Researcher: The target is a nucleotidyltransferase domain-containing protein from Atribacteria, possibly just one domain of it, and the binder is a 91-residue minibinder.

Target sequence: MVNLYDLVYTKNMKKVDSSIIQDILNQIKQLVSTDDNILLVFLFGSIVNGIFHEESDIDLGVYYKQIPNTIEYFEMKEDYSEKLKREVDIVVLNIADPIIRMQVLKNGLIVKKDTYTYNDFFVRTLNEYDDLKYYRQEIEKNILKGRIYA

Starting design: MPYVEEVLSKHPGLRRFYEEYGEDPDVEEVLEEAERIAERARETGDPEEAAERLDRLKLKAQNASKSAGLSEEDAFDLFFLLEAVARLPLQ

A model of the two together, with the target as the first chain:
Amino acid sequence: MVNLYDLVYTKNMKKVDSSIIQDILNQIKQLVSTDDNILLVFLFGSIVNGIFHEESDIDLGVYYKQIPNTIEYFEMKEDYSEKLKREVDIVVLNIADPIIRMQVLKNGLIVKKDTYTYNDFFVRTLNEYDDLKYYRQEIEKNILKGRIYA
Amino acid sequence: MPYVEEVLSKHPGLRRFYEEYGEDPDVEEVLEEAERIAERARETGDPEEAAERLDRLKLKAQNASKSAGLSEEDAFDLFFLLEAVARLPLQ
Repeated sequence: MVNLYDLVYTKNMKKVDSSIIQDILNQIKQLVSTDDNILLVFLFGSIVNGIFHEESDIDLGVYYKQIPNTIEYFEMKEDYSEKLKREVDIVVLNIADPIIRMQVLKNGLIVKKDTYTYNDFFVRTLNEYDDLKYYRQEIEKNILKGRIYA
Repeated sequence: MPYVEEVLSKHPGLRRFYEEYGEDPDVEEVLEEAERIAERARETGDPEEAAERLDRLKLKAQNASKSAGLSEEDAFDLFFLLEAVARLPLQ
């Protein structure tokens, strides 16, 4: 009897050859390298987690020199989707929540990197994350102090 | 591990993670490797080698996170601690 894992794995994974992934990476690199408004690009999601298949979306984290307005954002998304022949989802890293930025930094593959921008992006993300944890710890400590004095 | 200690002094929000998990064998192994990456980077000044070794370390860190039973938040703490340590001599 075929176990459920093997059946689900076979049915849900049309294994994408590593050469196809490399071709997608090369296409993304070429596309973003010619756009001076793009300072950082991370590839993340299914393609870096090993579950990428023929119908998978491409997830990009993009840090811009000038943040696109809503119209410019959707025009870029549509243009990239047409050129890559896949749905492209773009996270605007300039304004993303710290948790999303952390996930992109932790799990993403760098495709384009302006070194000064990357360093600044990493440090600011770490500081914002660290501040959230520090404030949480201080709130917890003050609650305990209040319980002791009360 | 002087680079780890320096990062913790700059980022006290991560100190709780280190106090709780710094002696876990899988966490300690990846922290020690981050320390070695930083030491090598200081000595050689080679940022590309450091980046390559850090990329491989991140894969080990994913396994260490699972083995140590880290929450999602603790896994982020480990990741940030490892990268901050490895990057410290290149700043």

How does the binder sit?

Modeller: The structures and outcomes here are all computational predictions, not experimental measurements. The binder lies against a helical face of the target, mainly through its fifth helix. There, F76, F79 and F80 cover the target's M102, L105, K106, F122, L126 and Y129. The binder's E73 and D77 reach the target's K133, while E83, A84 and R87 meet its Y118, N119 and F122. A second patch, from binder loop residue H11 into helix 2, touches the target's L126, D130 and Q137.

Researcher: What does E73->N in helix 5 do?

Modeller: It is disfavored by the calculation. E73 forms salt bridges with the target's K133 and R136, whereas the variant has no reliable placement. Asparagine is shorter and uncharged, so it probably cannot satisfy that positive pair.

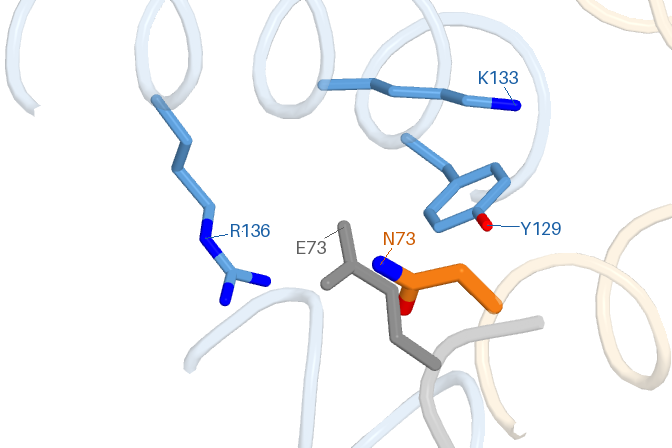
E73->N beside the target's Y129, K133 and R136, with the old side chain gray, the new one orange and target residues blue. In every panel, a dashed line is a polar contact in that particular model; the description keeps to bonds found in a majority of the models.

Researcher: And F79->L, further along that helix?

Modeller: Predicted affinity falls. F79 rests against the target's L105 and K106, and with leucine the model cannot settle on a binding mode. Leucine is still hydrophobic, but may cover those side chains less well than a broad ring.

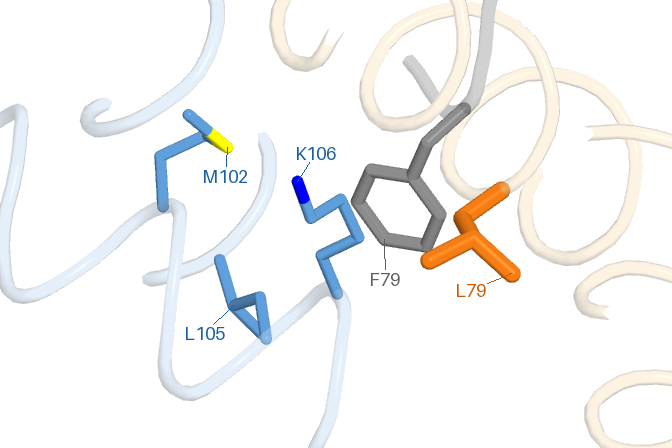
F79->L with the target's M102, L105 and K106.

Researcher: How does K58->F + D77->L + E83->D fare?

Modeller: It is less likely to bind, by the model, and its position is uncertain. K58, in helix 4, has no stable contact to lose. D77 hydrogen-bonds to the target's Y129 and pairs with K133, which leucine cannot do. The shorter aspartate may also miss E83's hydrogen bond to the target's Y118. The three effects cannot be separated.

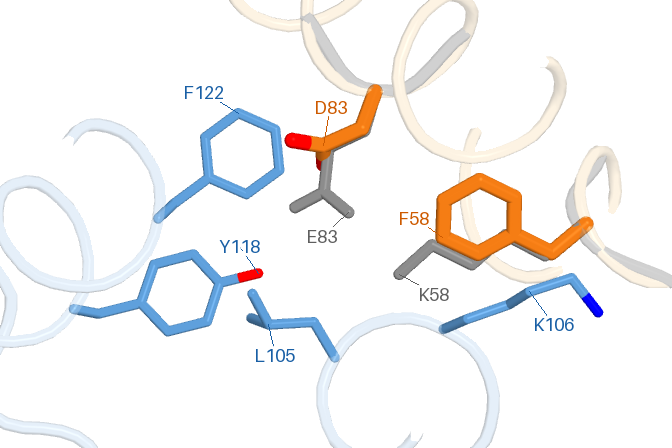
E83->D and K58->F, overlaid on the earlier pose, with the target's L105, K106, Y118 and F122.

Researcher: What about L14->R + D77->M + F80->W?

Modeller: That is predicted to be deleterious, with no dependable pose. L14, in helix 2, hydrogen-bonds to the target's D130 through its backbone, so arginine need not break that bond. Methionine removes D77's charge, though, and tryptophan may crowd the space F80 fills among the target's M102, F122, L126 and Y129. Any of the three could contribute.

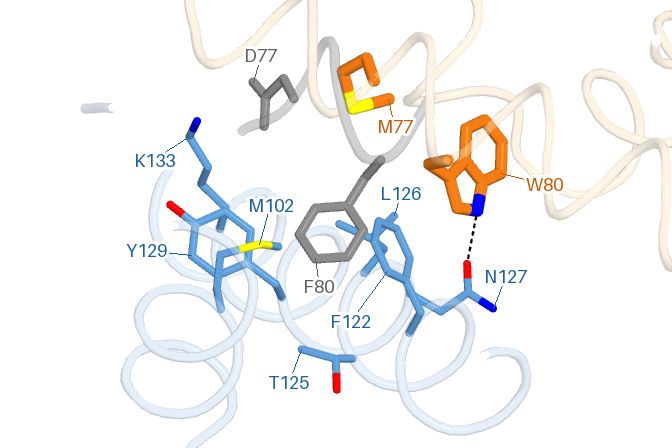
F80->W and D77->M with target residues including M102, F122, L126, Y129 and K133.

Researcher: Suppose we take E73->R + E83->R + R87->N.

Modeller: The calculation disfavors it and finds no convincing arrangement. Arginine at 73 would face the target's positive K133 and R136. The variant also alters E83's hydrogen bond to the target's Y118, and shortens R87, which lies on Y118 and bonds to N119. Repulsion is plausible, though not isolated here.

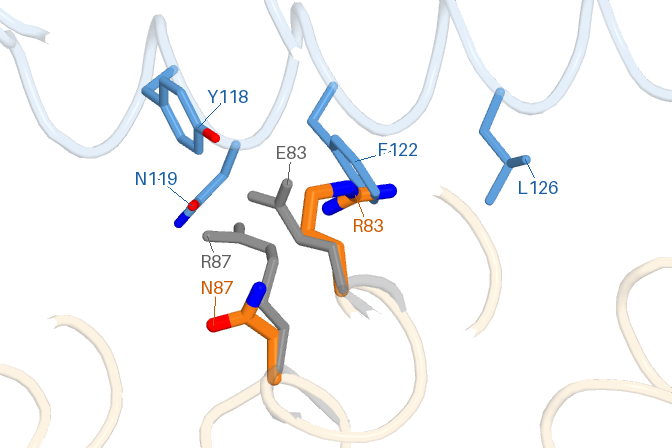
E83->R and R87->N, superimposed on the earlier pose, with the target's Y118, N119, F122 and L126.

Researcher: What happens with H11->Y, in the loop before helix 2?

Modeller: Predicted affinity rises. Histidine packs against the target's L126; tyrosine keeps that contact and adds D130, while the neighbouring binder residue P12 now meets the target's Y134. The larger ring seems to seat this patch more fully. This variant becomes the current lead.

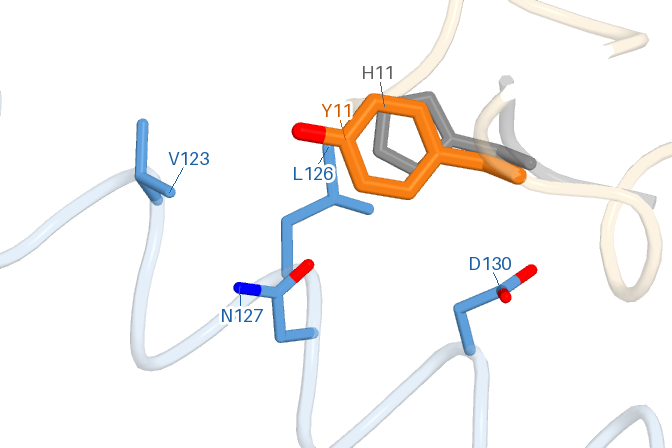
H11->Y with the target's V123, L126, N127 and D130.

Researcher: On that lead, how does A75->Q + D77->M do?

Modeller: It is strongly disfavored by the calculation, and cannot be placed reliably. A75 only grazes the target's K106, while D77 holds Y129 and K133. Every variant replacing that aspartate with a hydrophobic residue fares worse, but each carries other changes, so glutamine may share the blame.

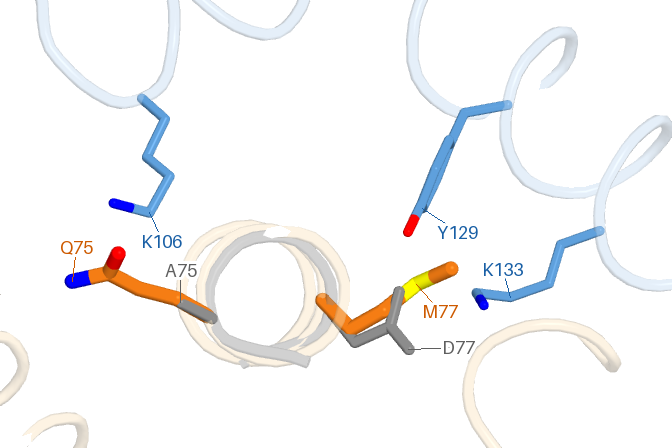
D77->M and A75->Q, laid over the earlier pose, with the target's K106, Y129 and K133.

Researcher: And K58->I + F80->V?

Modeller: Predicted affinity falls sharply, and the pose becomes uncertain. In the current lead, K58 just brushes the target's L105, whereas F80 contacts M102, L105, F122, L126 and Y129. Valine may be too small for that central site, although the change at 58 could matter too.

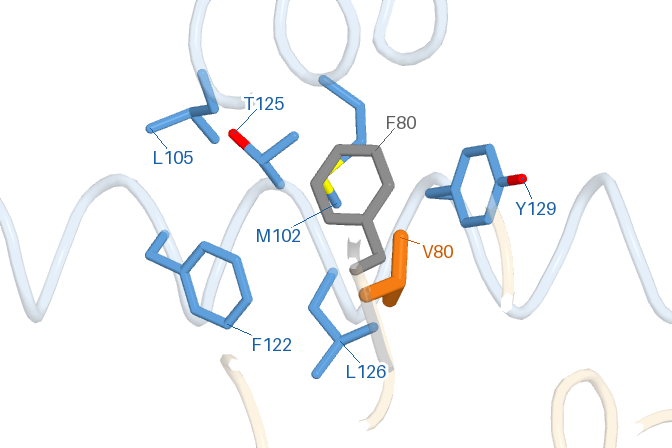
F80->V among the target's M102, L105, F122, T125, L126 and Y129.

Researcher: What does A75->Y do alone?

Modeller: The binder is much less likely to bind, by the model. Alanine's marginal contact with the target's K106 gives way to no clear docking at all. So slight a contact explains little; perhaps a bulky ring does not fit here or disturbs the binder's own packing.

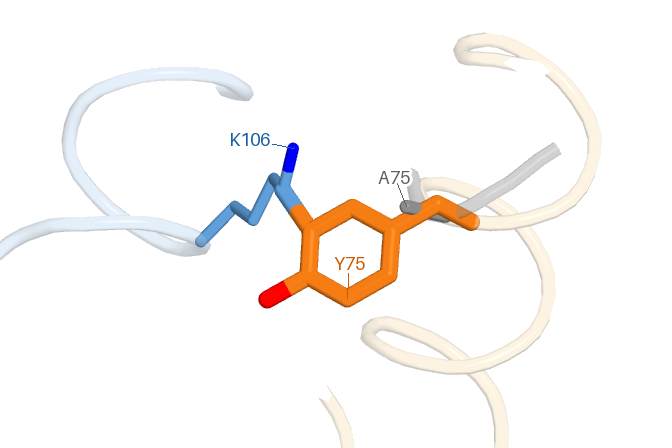
A75->Y beside the target's K106.

Researcher: How about F79->Q?

Modeller: It is predicted to be strongly deleterious. The ring lying on the target's L105 and K106 is gone, and no trustworthy pose remains. A polar amide is presumably a poor partner for leucine and the hydrocarbon stretch of lysine.

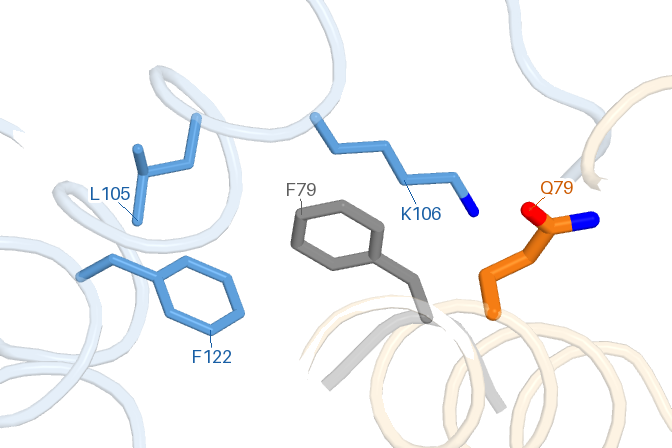
F79->Q with the target's L105, K106 and F122.

Researcher: What comes of Y11->R + F79->V + A84->I?

Modeller: Predicted affinity drops steeply, with no settled placement. The variant removes Y11's ring from the target's L126 and D130, shrinks F79 beside L105 and K106, and enlarges A84 against F122. Lost packing and crowding are both possible, and no single substitution can be blamed.

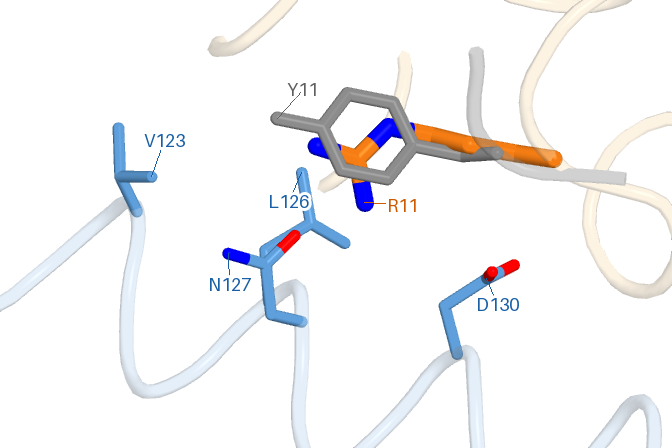
Y11->R, overlaid on the earlier pose, with the target's V123, L126, N127 and D130.

Researcher: And A51->S, in helix 4?

Modeller: The calculation favors it, so it joins Y11 in the current lead. Serine, like alanine, only skims K113 on a target strand, and the binder's F80 loses its contact with the target's L105. These contacts do not account for the gain.

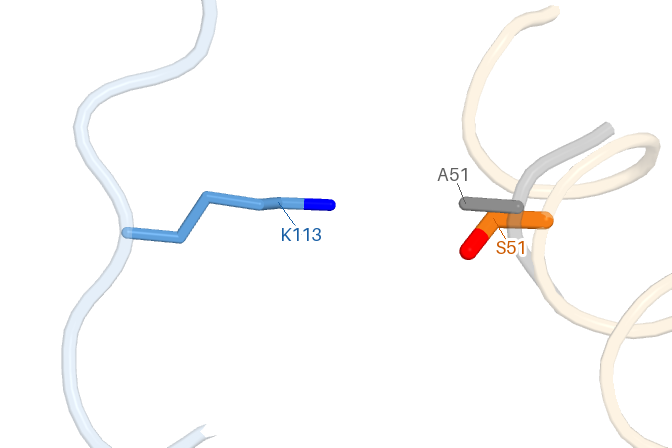
A51->S near the target's K113.

Researcher: What is the effect of E83->Y?

Modeller: It is heavily disfavored by the calculation. Glutamate hydrogen-bonds to the target's Y118 and lies against F122; with tyrosine, the model cannot position the binder confidently. Aromatic neighbours do not guarantee room for another ring, and this site seems to prefer a flexible acid.

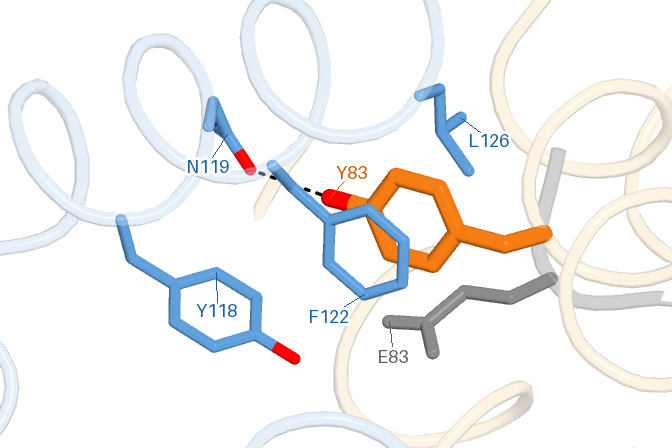
E83->Y with the target's Y118, N119, F122 and L126.

Researcher: How does L31->F + R53->K fare, in helices 3 and 4?

Modeller: It is predicted to be beneficial, and both substitutions are carried forward. Neither position touches the target consistently, before or after, yet the binder's L14 gains packing against the target's Y129 and K133. An adjustment within the binder may reposition helix 2, though which substitution is responsible is unclear.

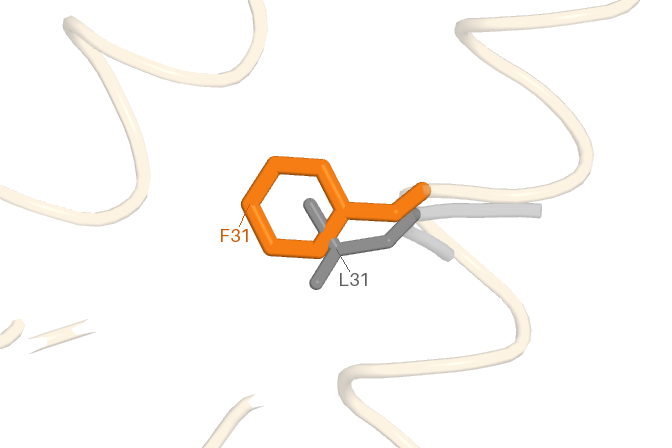
L31->F, with no target residue near enough to draw.

Researcher: What does F79->Q do in this background?

Modeller: Predicted affinity falls, though less steeply than before, and this time a pose holds. Glutamine keeps the target's K106 but loses L105. The binder's L14 gains the target's L126, while E73 loses a backbone hydrogen bond to Y129. The missing L105 contact supports the idea that position 79 needs a broad hydrophobic surface.

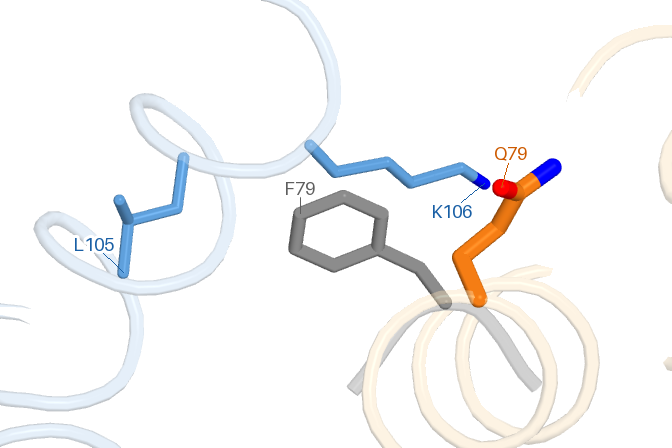
F79->Q with the target's L105 and K106.

Researcher: And K10->H + A84->E?

Modeller: That variant is far less likely to bind, by the model, and has no well-defined pose. K10, in helix 1, lightly touches the target's D130, and A84 sits against F122. Pressing a carboxylate onto that ring could be costly, as could losing a positive charge near D130.

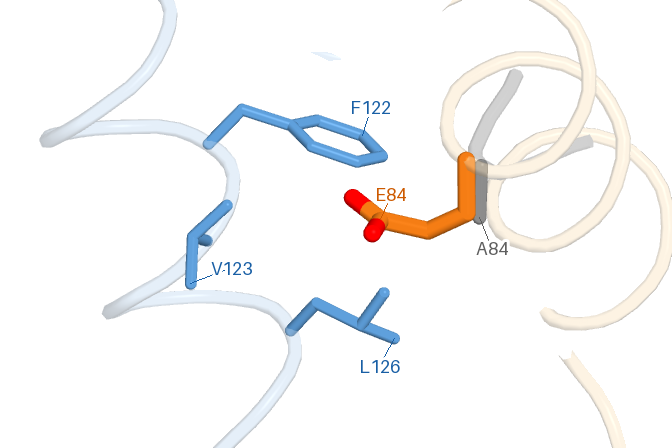
A84->E, superimposed on the earlier pose, with the target's F122, V123 and L126.

Researcher: What about P47->A + F76->Y + F80->I?

Modeller: Predicted affinity rises, and all three enter the current lead. Position 47, in helix 4, stays clear of the target. Y76 keeps the target's Q103 and K106 but loses M102. I80 keeps M102, F122, L126 and Y129 but drops L105, which F80 touches in the preceding lead. Elsewhere, L14 gains packing on the target's D130, while Y11 loses a contact with N127 and E73 its backbone bond to Y129. The contacts single out no cause, but position 80 evidently need not be aromatic.

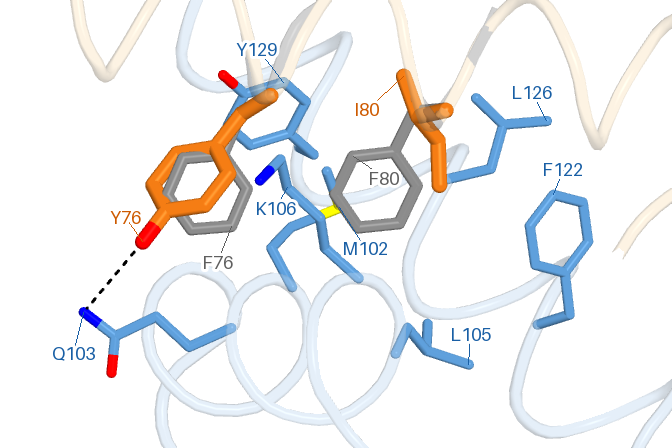
F80->I and F76->Y with the target's M102, Q103, L105, K106, F122, L126 and Y129.

Researcher: What does K10->V do?

Modeller: It is predicted to be strongly deleterious. Lysine's faint contact with the target's D130 disappears, and the binder's L14 loses its packing against D130 and K133. The lysine may help position this patch, perhaps through attraction to D130, which would also fit the variant containing K10->H.

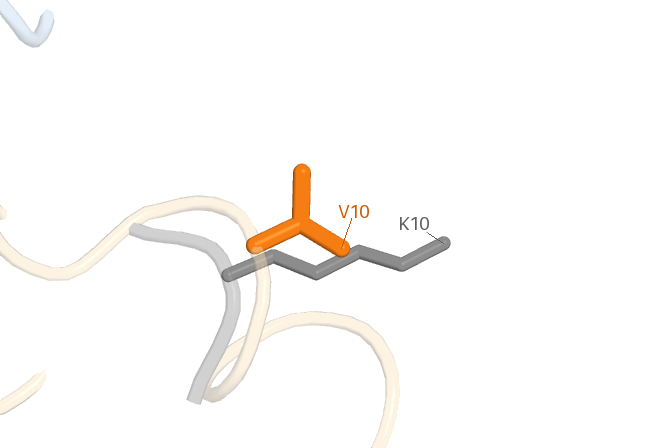
K10->V, with no target residue close enough to show.

Researcher: Which design is best overall?

Modeller: The one carrying H11->Y + L31->F + P47->A + A51->S + R53->K + F76->Y + F80->I. The calculation favors it strongly over the start and is confident in its interface.

Final design: MPYVEEVLSKYPGLRRFYEEYGEDPDVEEVFEEAERIAERARETGDAEEASEKLDRLKLKAQNASKSAGLSEEDAYDLFILLEAVARLPLQ

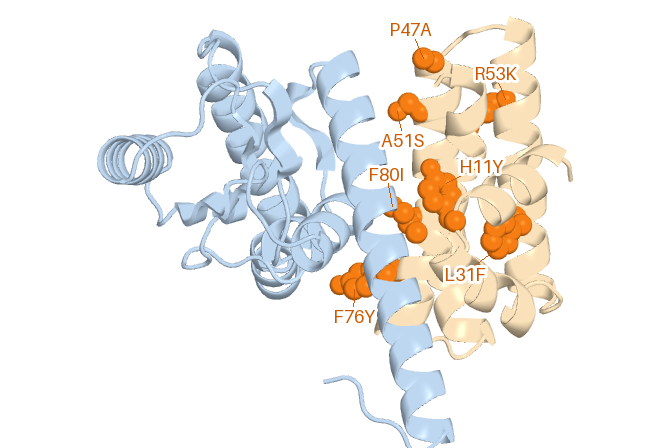
The whole final complex, with the target pale blue, the binder pale orange and side chains that differ from the start as orange spheres.

Researcher: So what does this target want from a binder?

Modeller: The predictions favor a hydrophobic centre on helix 5 with polar contacts on either side. Phenylalanine at 79 covers the target's L105 and K106, and isoleucine or phenylalanine at 80 meets M102, F122, L126 and Y129. An aromatic residue at 76 lies along K106, and a small alanine at 84 faces F122. On one side, acids at 73 and 77 pair with the target's K133, also reaching R136 and Y129 respectively. On the other, E83 and R87 hydrogen-bond to its Y118 and N119.

In the second patch, the model favors lysine at 10 and tyrosine at 11 near the target's D130, which the backbone of G13 and L14 also engages. The binder's P12 meets the target's Y134, and R16 forms a salt bridge with E140.

The predictions argue against removing the charge at 73, putting leucine or glutamine at 79, tyrosine at 75 or 83, or valine at 10. Less certainly, since the evidence comes from combined substitutions, they discourage hydrophobic residues at 77, valine or tryptophan at 80, and larger or charged side chains at 84.